# Nanobody mutants against a DUF507 family protein

The target is a DUF507 family protein from a Chloroflexota bacterium, possibly a single domain of it.

Target sequence: MTYYIKHMDDILDEIGVPPVRAFHVRIDEYIQEILGTRDLDAEEVWKILHPKLQDPEYKKQFTEQLREKWENRDFRNEGLG

Starting nanobody, numbered sequentially: QVQLVETGGGLVQPGGSLRLSCAASGFTFSDSGMGWARQVPGKGLEWVSYIEDDGPIWYQDSVKGRFTISRDNAKSTVYLQMNSLKPEDTAVYYCATDQYIEETGGYVFSWGQGTQVTVSS

Backbone model:
């Protein structure tokens, strides 16, 4: 489950990710790619991510990394055919 | 091969209504979420509405109360009823489905060709 993602509404709103369960599953996958983790549950991911997001510079870079994954896999790359 | 075909776009006056349809094929429709996104020329895509395979629905704030998404699994079709249309609703509307890829453990979108909606006096 991806409960922790609802604590990131500011980031997801900036990127333009709808608050939909299927998209949260996808966002969790991208977040774990950014963190270099794999197959962690929501509590484990948040335990790692939450402290990092308290650093404004990290949060800015994380937001842009997440935006790039979201846009490149869902809008730019999937529609190019 | 996933195919999504949008119909129902057109020119309408402010305050008017349109109903978009998206006929889907090439996948198990009832197992997939379906949605609508729109694009104004020169701007990025924005999601408008999404309906999950098990029923939950989301709307963007600017369309709540005016637009209604629905799906008919027997016809493999998703709809967008657009009421009280405004000039700012003018865009190309794209139908999309979210497909799980077991090999990667990830999701990809498939998109239709788009249908133009123009709201102008």
């Amino acid at each position: 489950m991806t409960y922790y993602i609802k604590h990131m509404d500011d980031i997801l709103d900036e990127i333009g990710v709808p608050p939909v369960r299927a998209f949260h599953v996808r966002i969790d996958e991208y977040i774990q790619e950014i963190l270099g983790t794999r197959d962690l549950d929501a509590e484990e991911v948040w335990k790692i991510l939450h402290p990092k997001l308290q650093d404004p510079e990290y949060k800015k870079q994380f937001t842009e990394q997440l935006r790039e994954k979201w846009e490149n896999r869902d809008f730019r790359n999937e529609g190019l055919g | 091969q996933v195919q999504l075909v949008e119909t129902g776009g057109g020119l309408v006056q402010p305050g008017g209504s349109l109903r978009l349809s998206c006929a889907a094929s090439g996948f198990t429709f009832s197992d997939s979420g379906m949605g609508w996104a729109r694009q104004v020329p020169g701007k990025g895509l924005e999601w408008v509405s999404y309906i999950e395979d098990d029923g939950p629905i989301w709307y963007q704030d600017s369309v709540k109360g005016r637009f209604t998404i629905s799906r008919d699994n027997a016809k493999s079709t998703v709809y967008l009823q657009m009421n009280s249309l405004k000039p700012e609703d003018t865009a190309v509307y794209y139908c999309a489905t979210d497909q799980y890829i077991e090999e990667t453990g990830g999701y990809v979108f498939s998109w239709g060709q788009g249908t133009q909606v123009t709201v102008s006096s």

All structures here are modeled, so every binding effect is a prediction rather than a measurement.

## The CDR2 and CDR3 contacts

In the binder's CDR3, Tyr107 lies against target Val25 and Arg26, and Phe109 against target Phe23, Arg26, Trp70 and Asp74. Val108 grazes target Arg26, while Gly105 has no steady partner. Do G105S, Y107H, V108T and F109P make a better or a worse binder?

Prediction: A far worse binder. The mutant has no reliable placement on the target. Proline removes a broad aromatic surface and constrains the backbone, a plausible cause, though the changes cannot be separated.

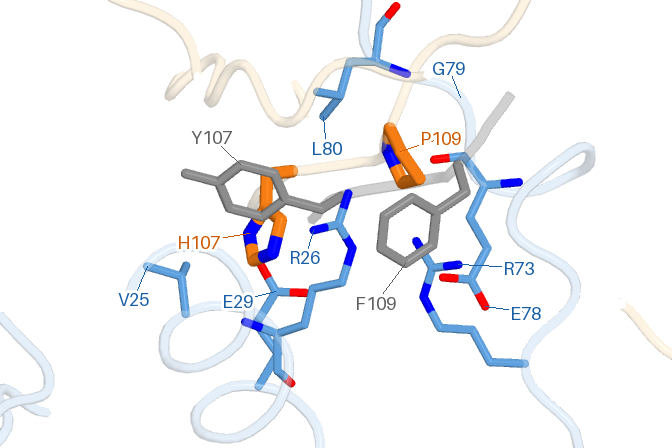
F109P and Y107H near target Val25, Arg26 and Glu29, with old side chains gray, new ones orange and target residues blue. Each close-up shows one of several predicted models, with close polar atoms joined by dashes; some don't hold up in repeat predictions, and the text doesn't count them.

In CDR2, Tyr50 touches target Val20 and Phe23, Asp53 brushes target Arg21, and Asp54 forms a salt bridge with it. Do Y50W, D53G and D54S, with G105A in CDR3, weaken binding?

Prediction: Yes, it is weaker. No dependable pose emerges, perhaps because less negative charge faces the arginine or because tryptophan fits poorly.

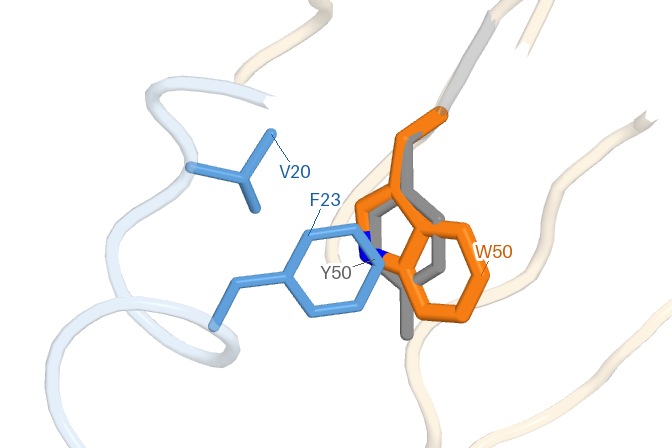
Y50W overlaid on the parent pose, beside target Val20 and Phe23.

Binder Trp58 covers target Pro18, Pro19 and Val20, and binder Asp98 pairs with target Arg26. Is a mutant with W58E, D98G, Y107K and F109Y a gain, a loss or neutral?

Prediction: A large loss, with the pose unresolved. Glutamate probably suits the nonpolar patch badly, and removing an acid while adding lysine could disfavor the approach to target Arg26.

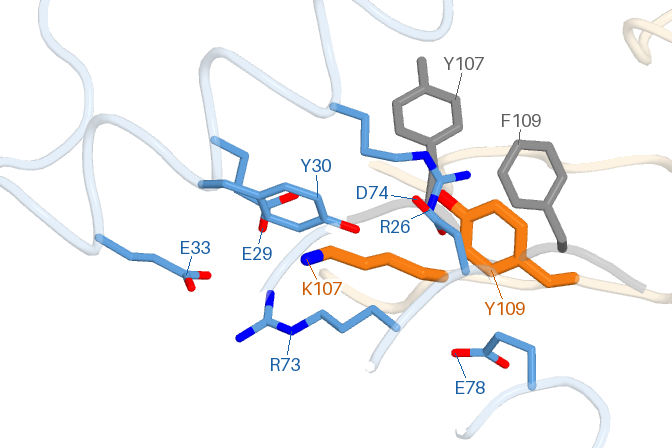
F109Y and Y107K overlaid on the parent pose, near target Arg26, Glu29 and Asp74.

Binder Glu52 touches target Val20 and holds target Arg21 by a salt bridge and a hydrogen bond to its backbone. Do E52R and V108I leave affinity intact?

Prediction: No, affinity drops. Arg52 hydrogen-bonds to the backbone of target Pro19 but sits close to the like charge of target Arg21, while Ile108 only grazes target Ala22. The pose shifts, and binder Tyr107 loses its backbone hydrogen bond to target Arg26. Charge reversal is the likely culprit.

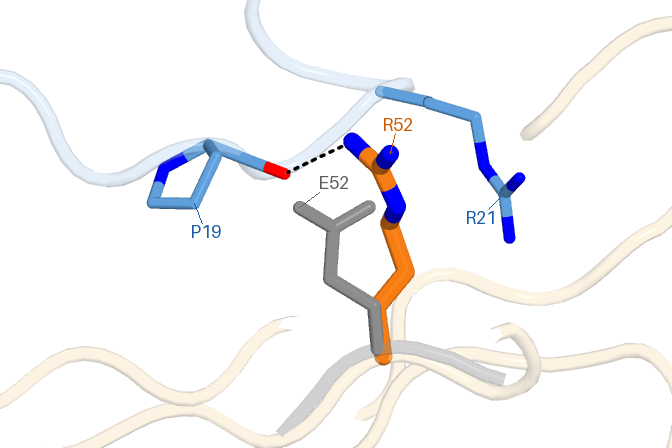
E52R near target Pro19 and Arg21, with the parent overlaid on the new pose.

Binder Tyr50 and Glu52 both meet target Val20, and reach target Phe23 and Arg21 respectively. Do Y50V and E52P cost anything?

Prediction: Yes, binding weakens. Val50 keeps only target Val20, and Pro52 merely brushes target Pro19. In the shifted pose, binder Phe109 leaves target Arg26. Proline cannot replace the salt bridge, which probably helps position the binder.

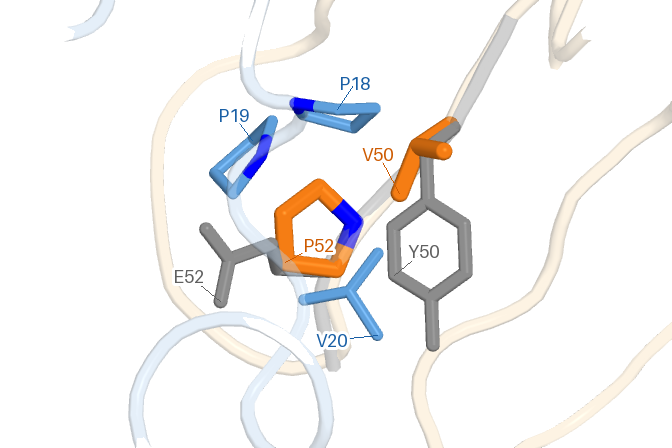
Y50V and E52P near target Pro18, Pro19 and Val20, with the parent overlaid on the new pose.

Together, binder Glu52 and Trp58 span target Pro18 to Arg21. Is the binder better or worse with E52V and W58V?

Prediction: Far worse, and it cannot be placed with confidence. Valine has neither the charge to pair with arginine nor, presumably, the reach to cover the prolines.

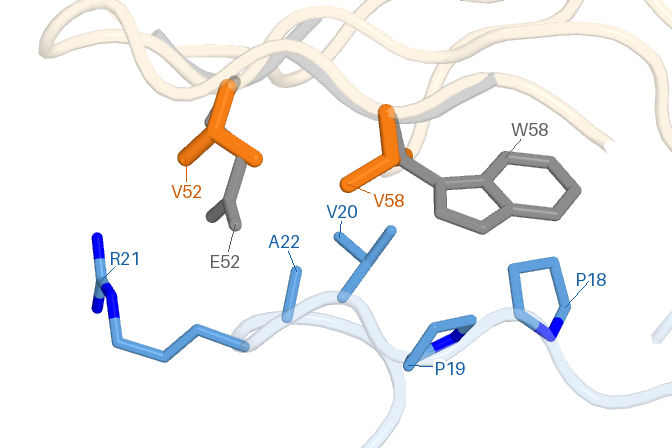
W58V and E52V overlaid on the parent pose, along target Pro18 to Ala22.

Binder Asp98, Tyr107, Val108 and Phe109 all approach target Arg26. Do D98R, Y107F, V108I and F109I make a weaker binder?

Prediction: Yes, much weaker. No trustworthy pose remains. Turning the acidic partner of target Arg26 into another arginine probably causes repulsion, although the other changes may contribute.

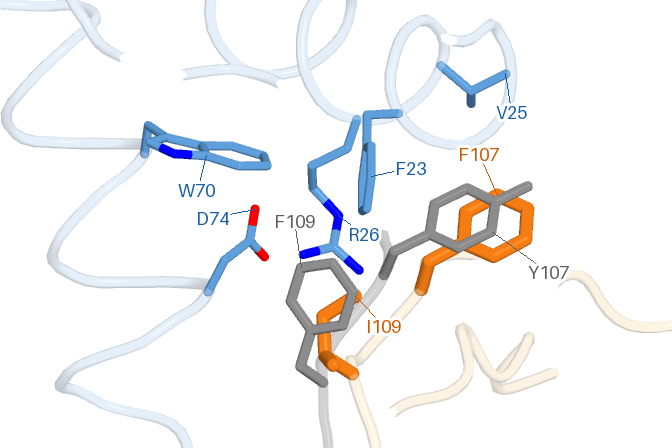
F109I and Y107F near target Phe23, Val25, Arg26 and Trp70.

## The CDR3 loop and the CDR2 face

Binder Gly106 makes only glancing contact with target Glu29, as does binder Val108 with target Arg26. Are G106R and V108R together a gain, a loss or neutral?

Prediction: A gain. Arg106 rests against target Glu29, and Arg108 forms salt bridges with target Glu29 and Glu78. As the pose shifts, binder Tyr50 reaches target Ala22 and binder Trp47 leaves target Pro18. Long, positive side chains appear to exploit acids that the small residues left unpaired. This mutant becomes the parent sequence.

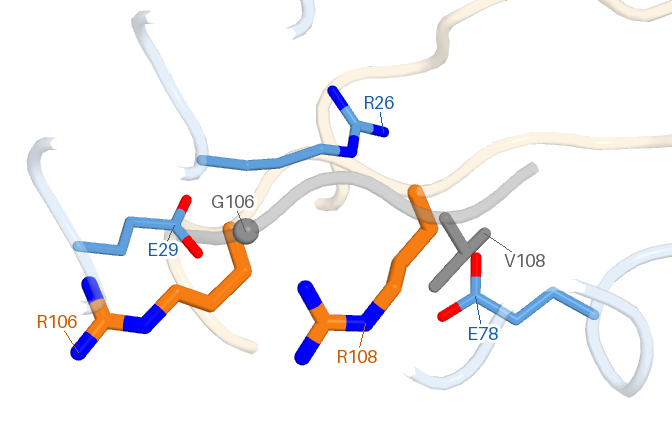
V108R and G106R near target Arg26, Glu29 and Glu78.

Binder Tyr50 now touches target Val20 and Ala22. Binder Tyr107 lies on target Val25, its backbone hydrogen-bonded to target Arg26. Does affinity survive Y50F and Y107Q intact?

Prediction: No, it falls. Phe50 keeps its partners and adds target Phe23, and Gln107 retains the tyrosine's contacts. The contacts do not explain the decline, though glutamine may cover the valine less well than a ring does.

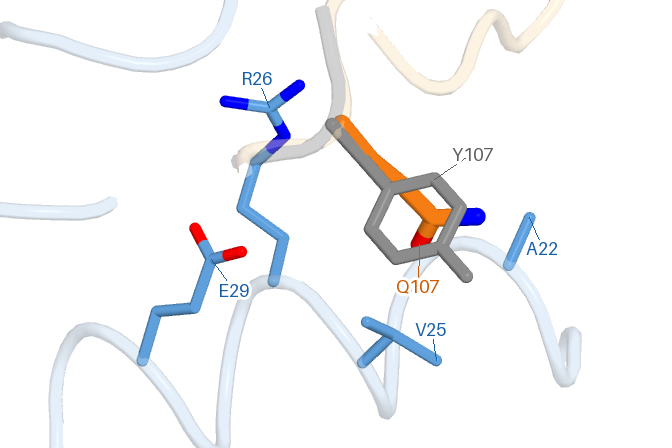
Y107Q near target Ala22, Val25, Arg26 and Glu29.

Binder Glu52 and Asp53 both form salt bridges with target Arg21 in this parent, and Glu52 also hydrogen-bonds to the backbone of target Arg21 and Ala22. Is there a cost to E52Y and D53Y?

Prediction: Yes, a heavy one. The mutant finds no convincing pose. Bulky, neutral rings probably cannot stand in for acids gathered around an arginine.

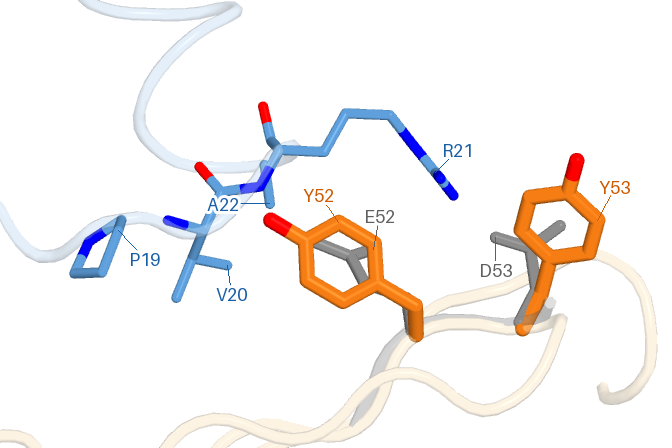
E52Y and D53Y overlaid on the parent pose, along target Pro19 to Ala22.

Binder Tyr50 meets target Val20 and Ala22, Trp58 covers target Pro18 to Val20, and Thr104 and Gly105 have no steady partners. Do Y50F, W58M, T104I and G105R make the binder better or worse?

Prediction: Far better. Phe50 sits on target Ala22, and Met58 touches target Pro18 and Phe23. Ile104 meets target Leu80 and hydrogen-bonds through its backbone to target Arg38, while Arg105 forms a salt bridge with target Asp39. The wider CDR3 footprint plausibly helps, but no single change can take the credit. All four are carried into the new parent sequence.

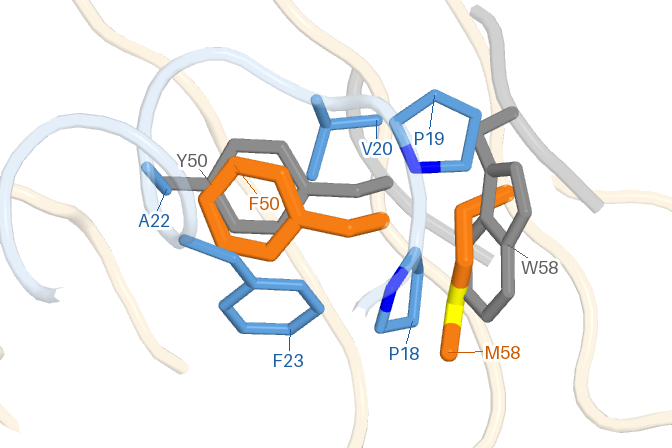
W58M and Y50F near target Pro18, Val20, Ala22 and Phe23.

## Positions around the target's charged residues

Binder Arg106 now pairs with target Asp39 and touches target Glu29 and the like-charged Arg38. Binder Arg108 pairs with target Glu29 and touches target Glu78. Do R106Y and R108V weaken binding?

Prediction: Yes, greatly. Tyr106 still touches target Glu29 and Arg38, but Val108 only skims target Arg26. The salt bridges are gone, and the shifted pose also separates binder Asp98 from target Arg26. Pairing with the acids seems to matter more than relieving the like-charge contact.

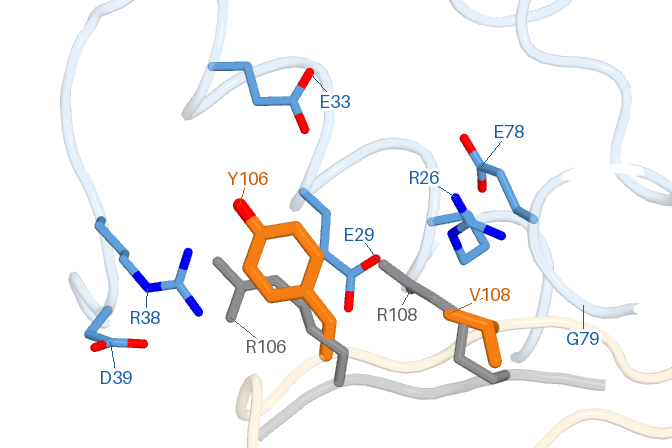
R106Y and R108V near target Glu29, Arg38, Asp39 and Glu78.

Binder Arg105 pairs with target Asp39, while binder Tyr107 contacts target Val25 and Arg26. Do R105S and Y107G amount to a gain, a loss or neither?

Prediction: A large loss. Ser105 has no lasting contact. Gly107 makes backbone hydrogen bonds to target Arg26 and Glu29 but leaves target Val25, and the shifted pose breaks the bond from binder Ile104 to target Arg38. Backbone bonds apparently cannot make up for the missing charge and ring.

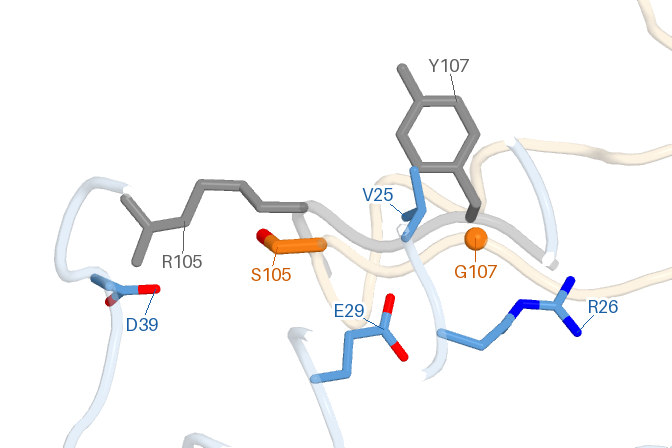
Y107G and R105S near target Val25, Arg26, Glu29 and Asp39.

Binder Phe50 touches target Ala22, and binder Asp54 and Asp98 pair with target Arg21 and Arg26 respectively. Binder Phe109 now lies against target Ala22, Arg26 and Phe75, its backbone bonded to target Glu78. Do F50Y, D54N, D98T and F109W leave affinity intact?

Prediction: No, it drops sharply, and the placement becomes uncertain. Neutralizing the acids removes charge partners for both arginines, and tryptophan may crowd the site.

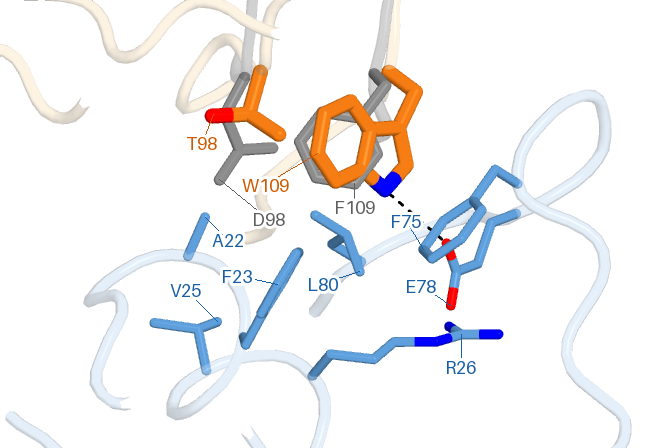
F109W and D98T near target Ala22, Phe23, Arg26 and Phe75.

Binder Asp98 and Phe109 each contact target Ala22 and Arg26. Do D98Y and F109L cost any binding?

Prediction: Yes, a great deal. No reliable complex is modeled. Tyrosine cannot keep the salt bridge, and leucine, though hydrophobic, may fill the ring's space poorly.

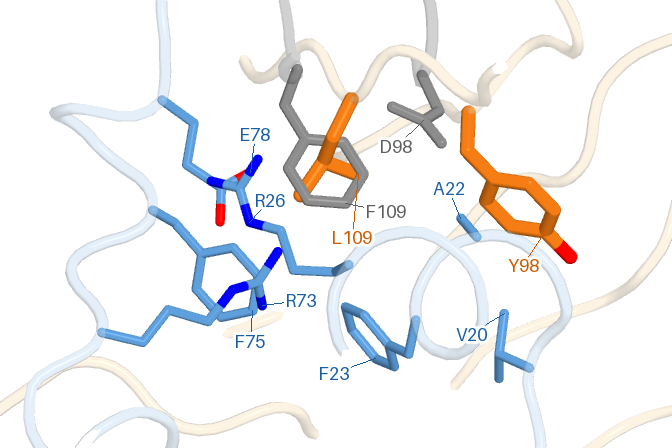
F109L and D98Y near target Ala22, Arg26 and Phe75.

Binder Glu52, Arg105 and Arg108 pair with target Arg21, Asp39 and Glu29 respectively, and binder Phe109 touches target Phe75. Do E52L, R105G, R108V and F109E give a better or a worse binder?

Prediction: A much worse one. Leu52 and Gly105 lack steady contacts, and Val108 just brushes target Ala22. In a shifted pose, Glu109 pairs with target Arg26 but lies near the like-charged target Glu78. That new bridge seems poor compensation for those removed.

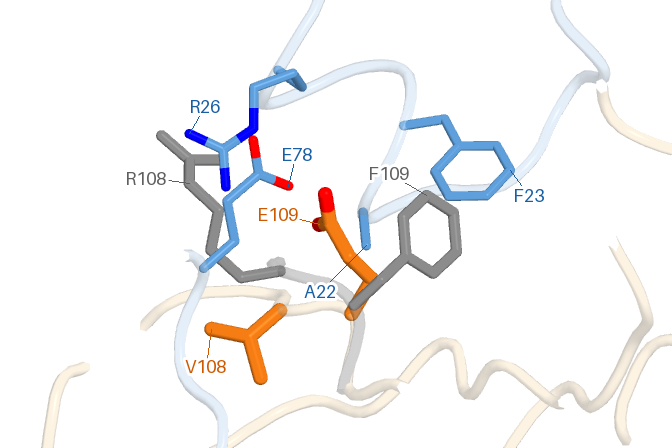
F109E and R108V near target Ala22, Phe23, Arg26 and Glu78, with the parent overlaid on the new pose.

Binder Tyr107 contacts target Val25 and Arg26, and binder Arg108 contacts target Glu29 and Glu78. Do the conservative changes Y107F and R108K weaken binding?

Prediction: Yes, substantially. Phe107 stays on target Val25 but loses the backbone bond to target Arg26. Lys108 touches target Glu78 and Gly79 and bonds to the Glu78 backbone, without pairing with target Glu29. Binder Ile104 also leaves target Leu80. Positive charge alone may be insufficient without arginine's reach and shape, although the change at 107 could share the blame.

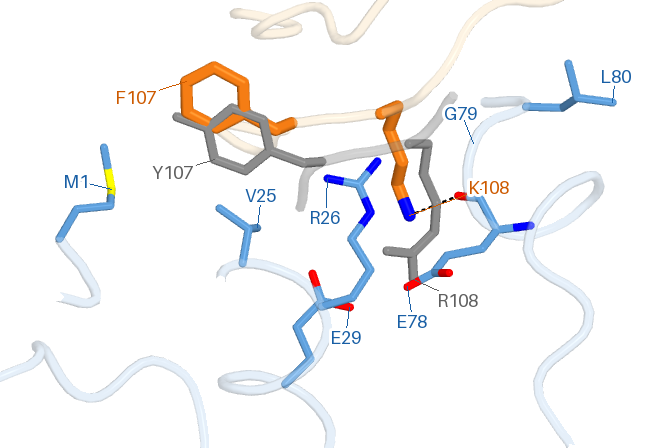
R108K and Y107F near target Val25, Arg26, Glu29 and Glu78.

In CDR1, Gly33 grazes target Arg21, while binder Phe109 sits among target Ala22, Arg26 and Phe75. Is a mutant with G33Q and F109W a gain, a loss or neutral?

Prediction: A large loss, with no well-defined pose. Both changes add bulk near the target, so crowding at either site is plausible.

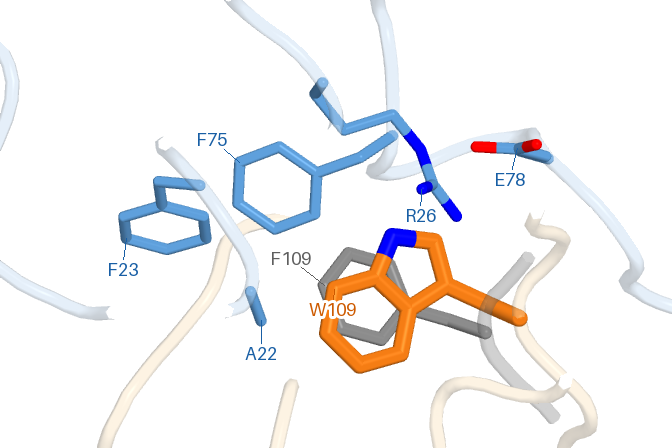
F109W near target Ala22, Phe23, Arg26 and Phe75.

Binder Phe50 and Phe109 touch target Ala22, and binder Arg105 and Arg108 pair with target Asp39 and Glu29. Does affinity hold with F50D, R105L, R108Y and F109M?

Prediction: No, it falls steeply, and the binder has no dependable position. Losing those salt bridges and placing an acid against a nonpolar surface could each contribute.

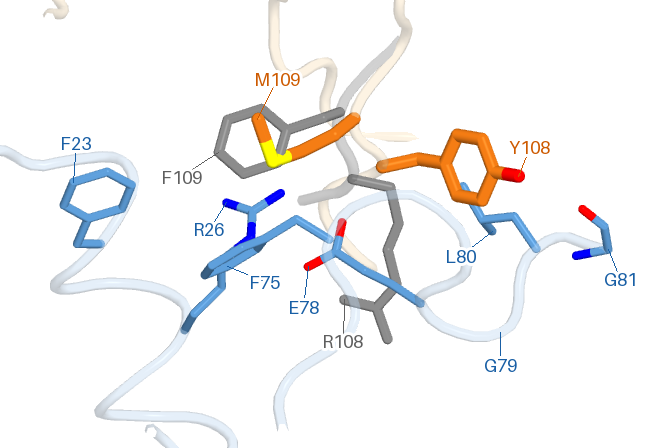
F109M and R108Y overlaid on the parent pose, near target Arg26, Phe75 and Glu78.

## What the target wants from a binder

The best design carries Y50F, W58M, T104I, G105R, G106R and V108R. It is predicted to bind far better than the start, with a confidently modeled interface.

Its sequence: QVQLVETGGGLVQPGGSLRLSCAASGFTFSDSGMGWARQVPGKGLEWVSFIEDDGPIMYQDSVKGRFTISRDNAKSTVYLQMNSLKPEDTAVYYCATDQYIEEIRRYRFSWGQGTQVTVSS

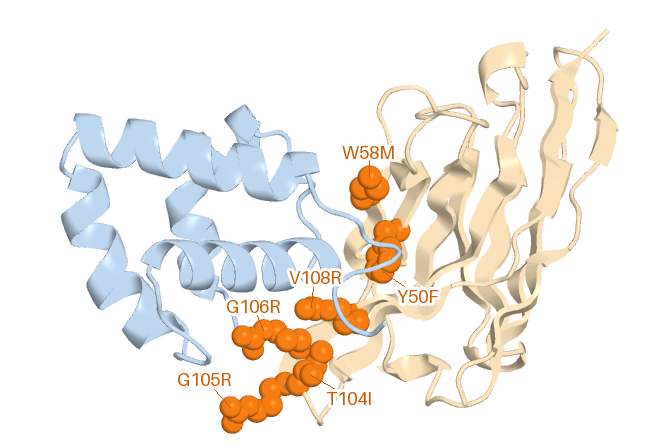
The whole final complex, with the target pale blue, the binder pale orange and side chains that differ from the start as orange spheres.

The predictions favor matching each charged patch with its opposite. Binder Glu52, Asp53 and Asp54 surround target Arg21, and binder Asp98 pairs with target Arg26. Arginines at binder positions 105 and 106 meet target Asp39, and one at 108 meets target Glu29.

They also favor nonpolar cover around these pairs: binder Phe50 on target Ala22, Met58 on target Pro18 and Phe23, Ile104 on target Leu80, Tyr107 on target Val25, and Phe109 among target Ala22, Arg26 and Phe75. In the framework, Trp47 and Trp111 touch target Phe75, and Leu45 and Tyr94 touch target Arg76, though none of these was varied.

Changes were always made in groups, so the value of each position is an inference. With that caution, the predictions argue against neutralizing or reversing the binder's acids, removing its CDR3 arginines, putting acids on nonpolar patches, or replacing Tyr107 or Phe109, even with similar residues.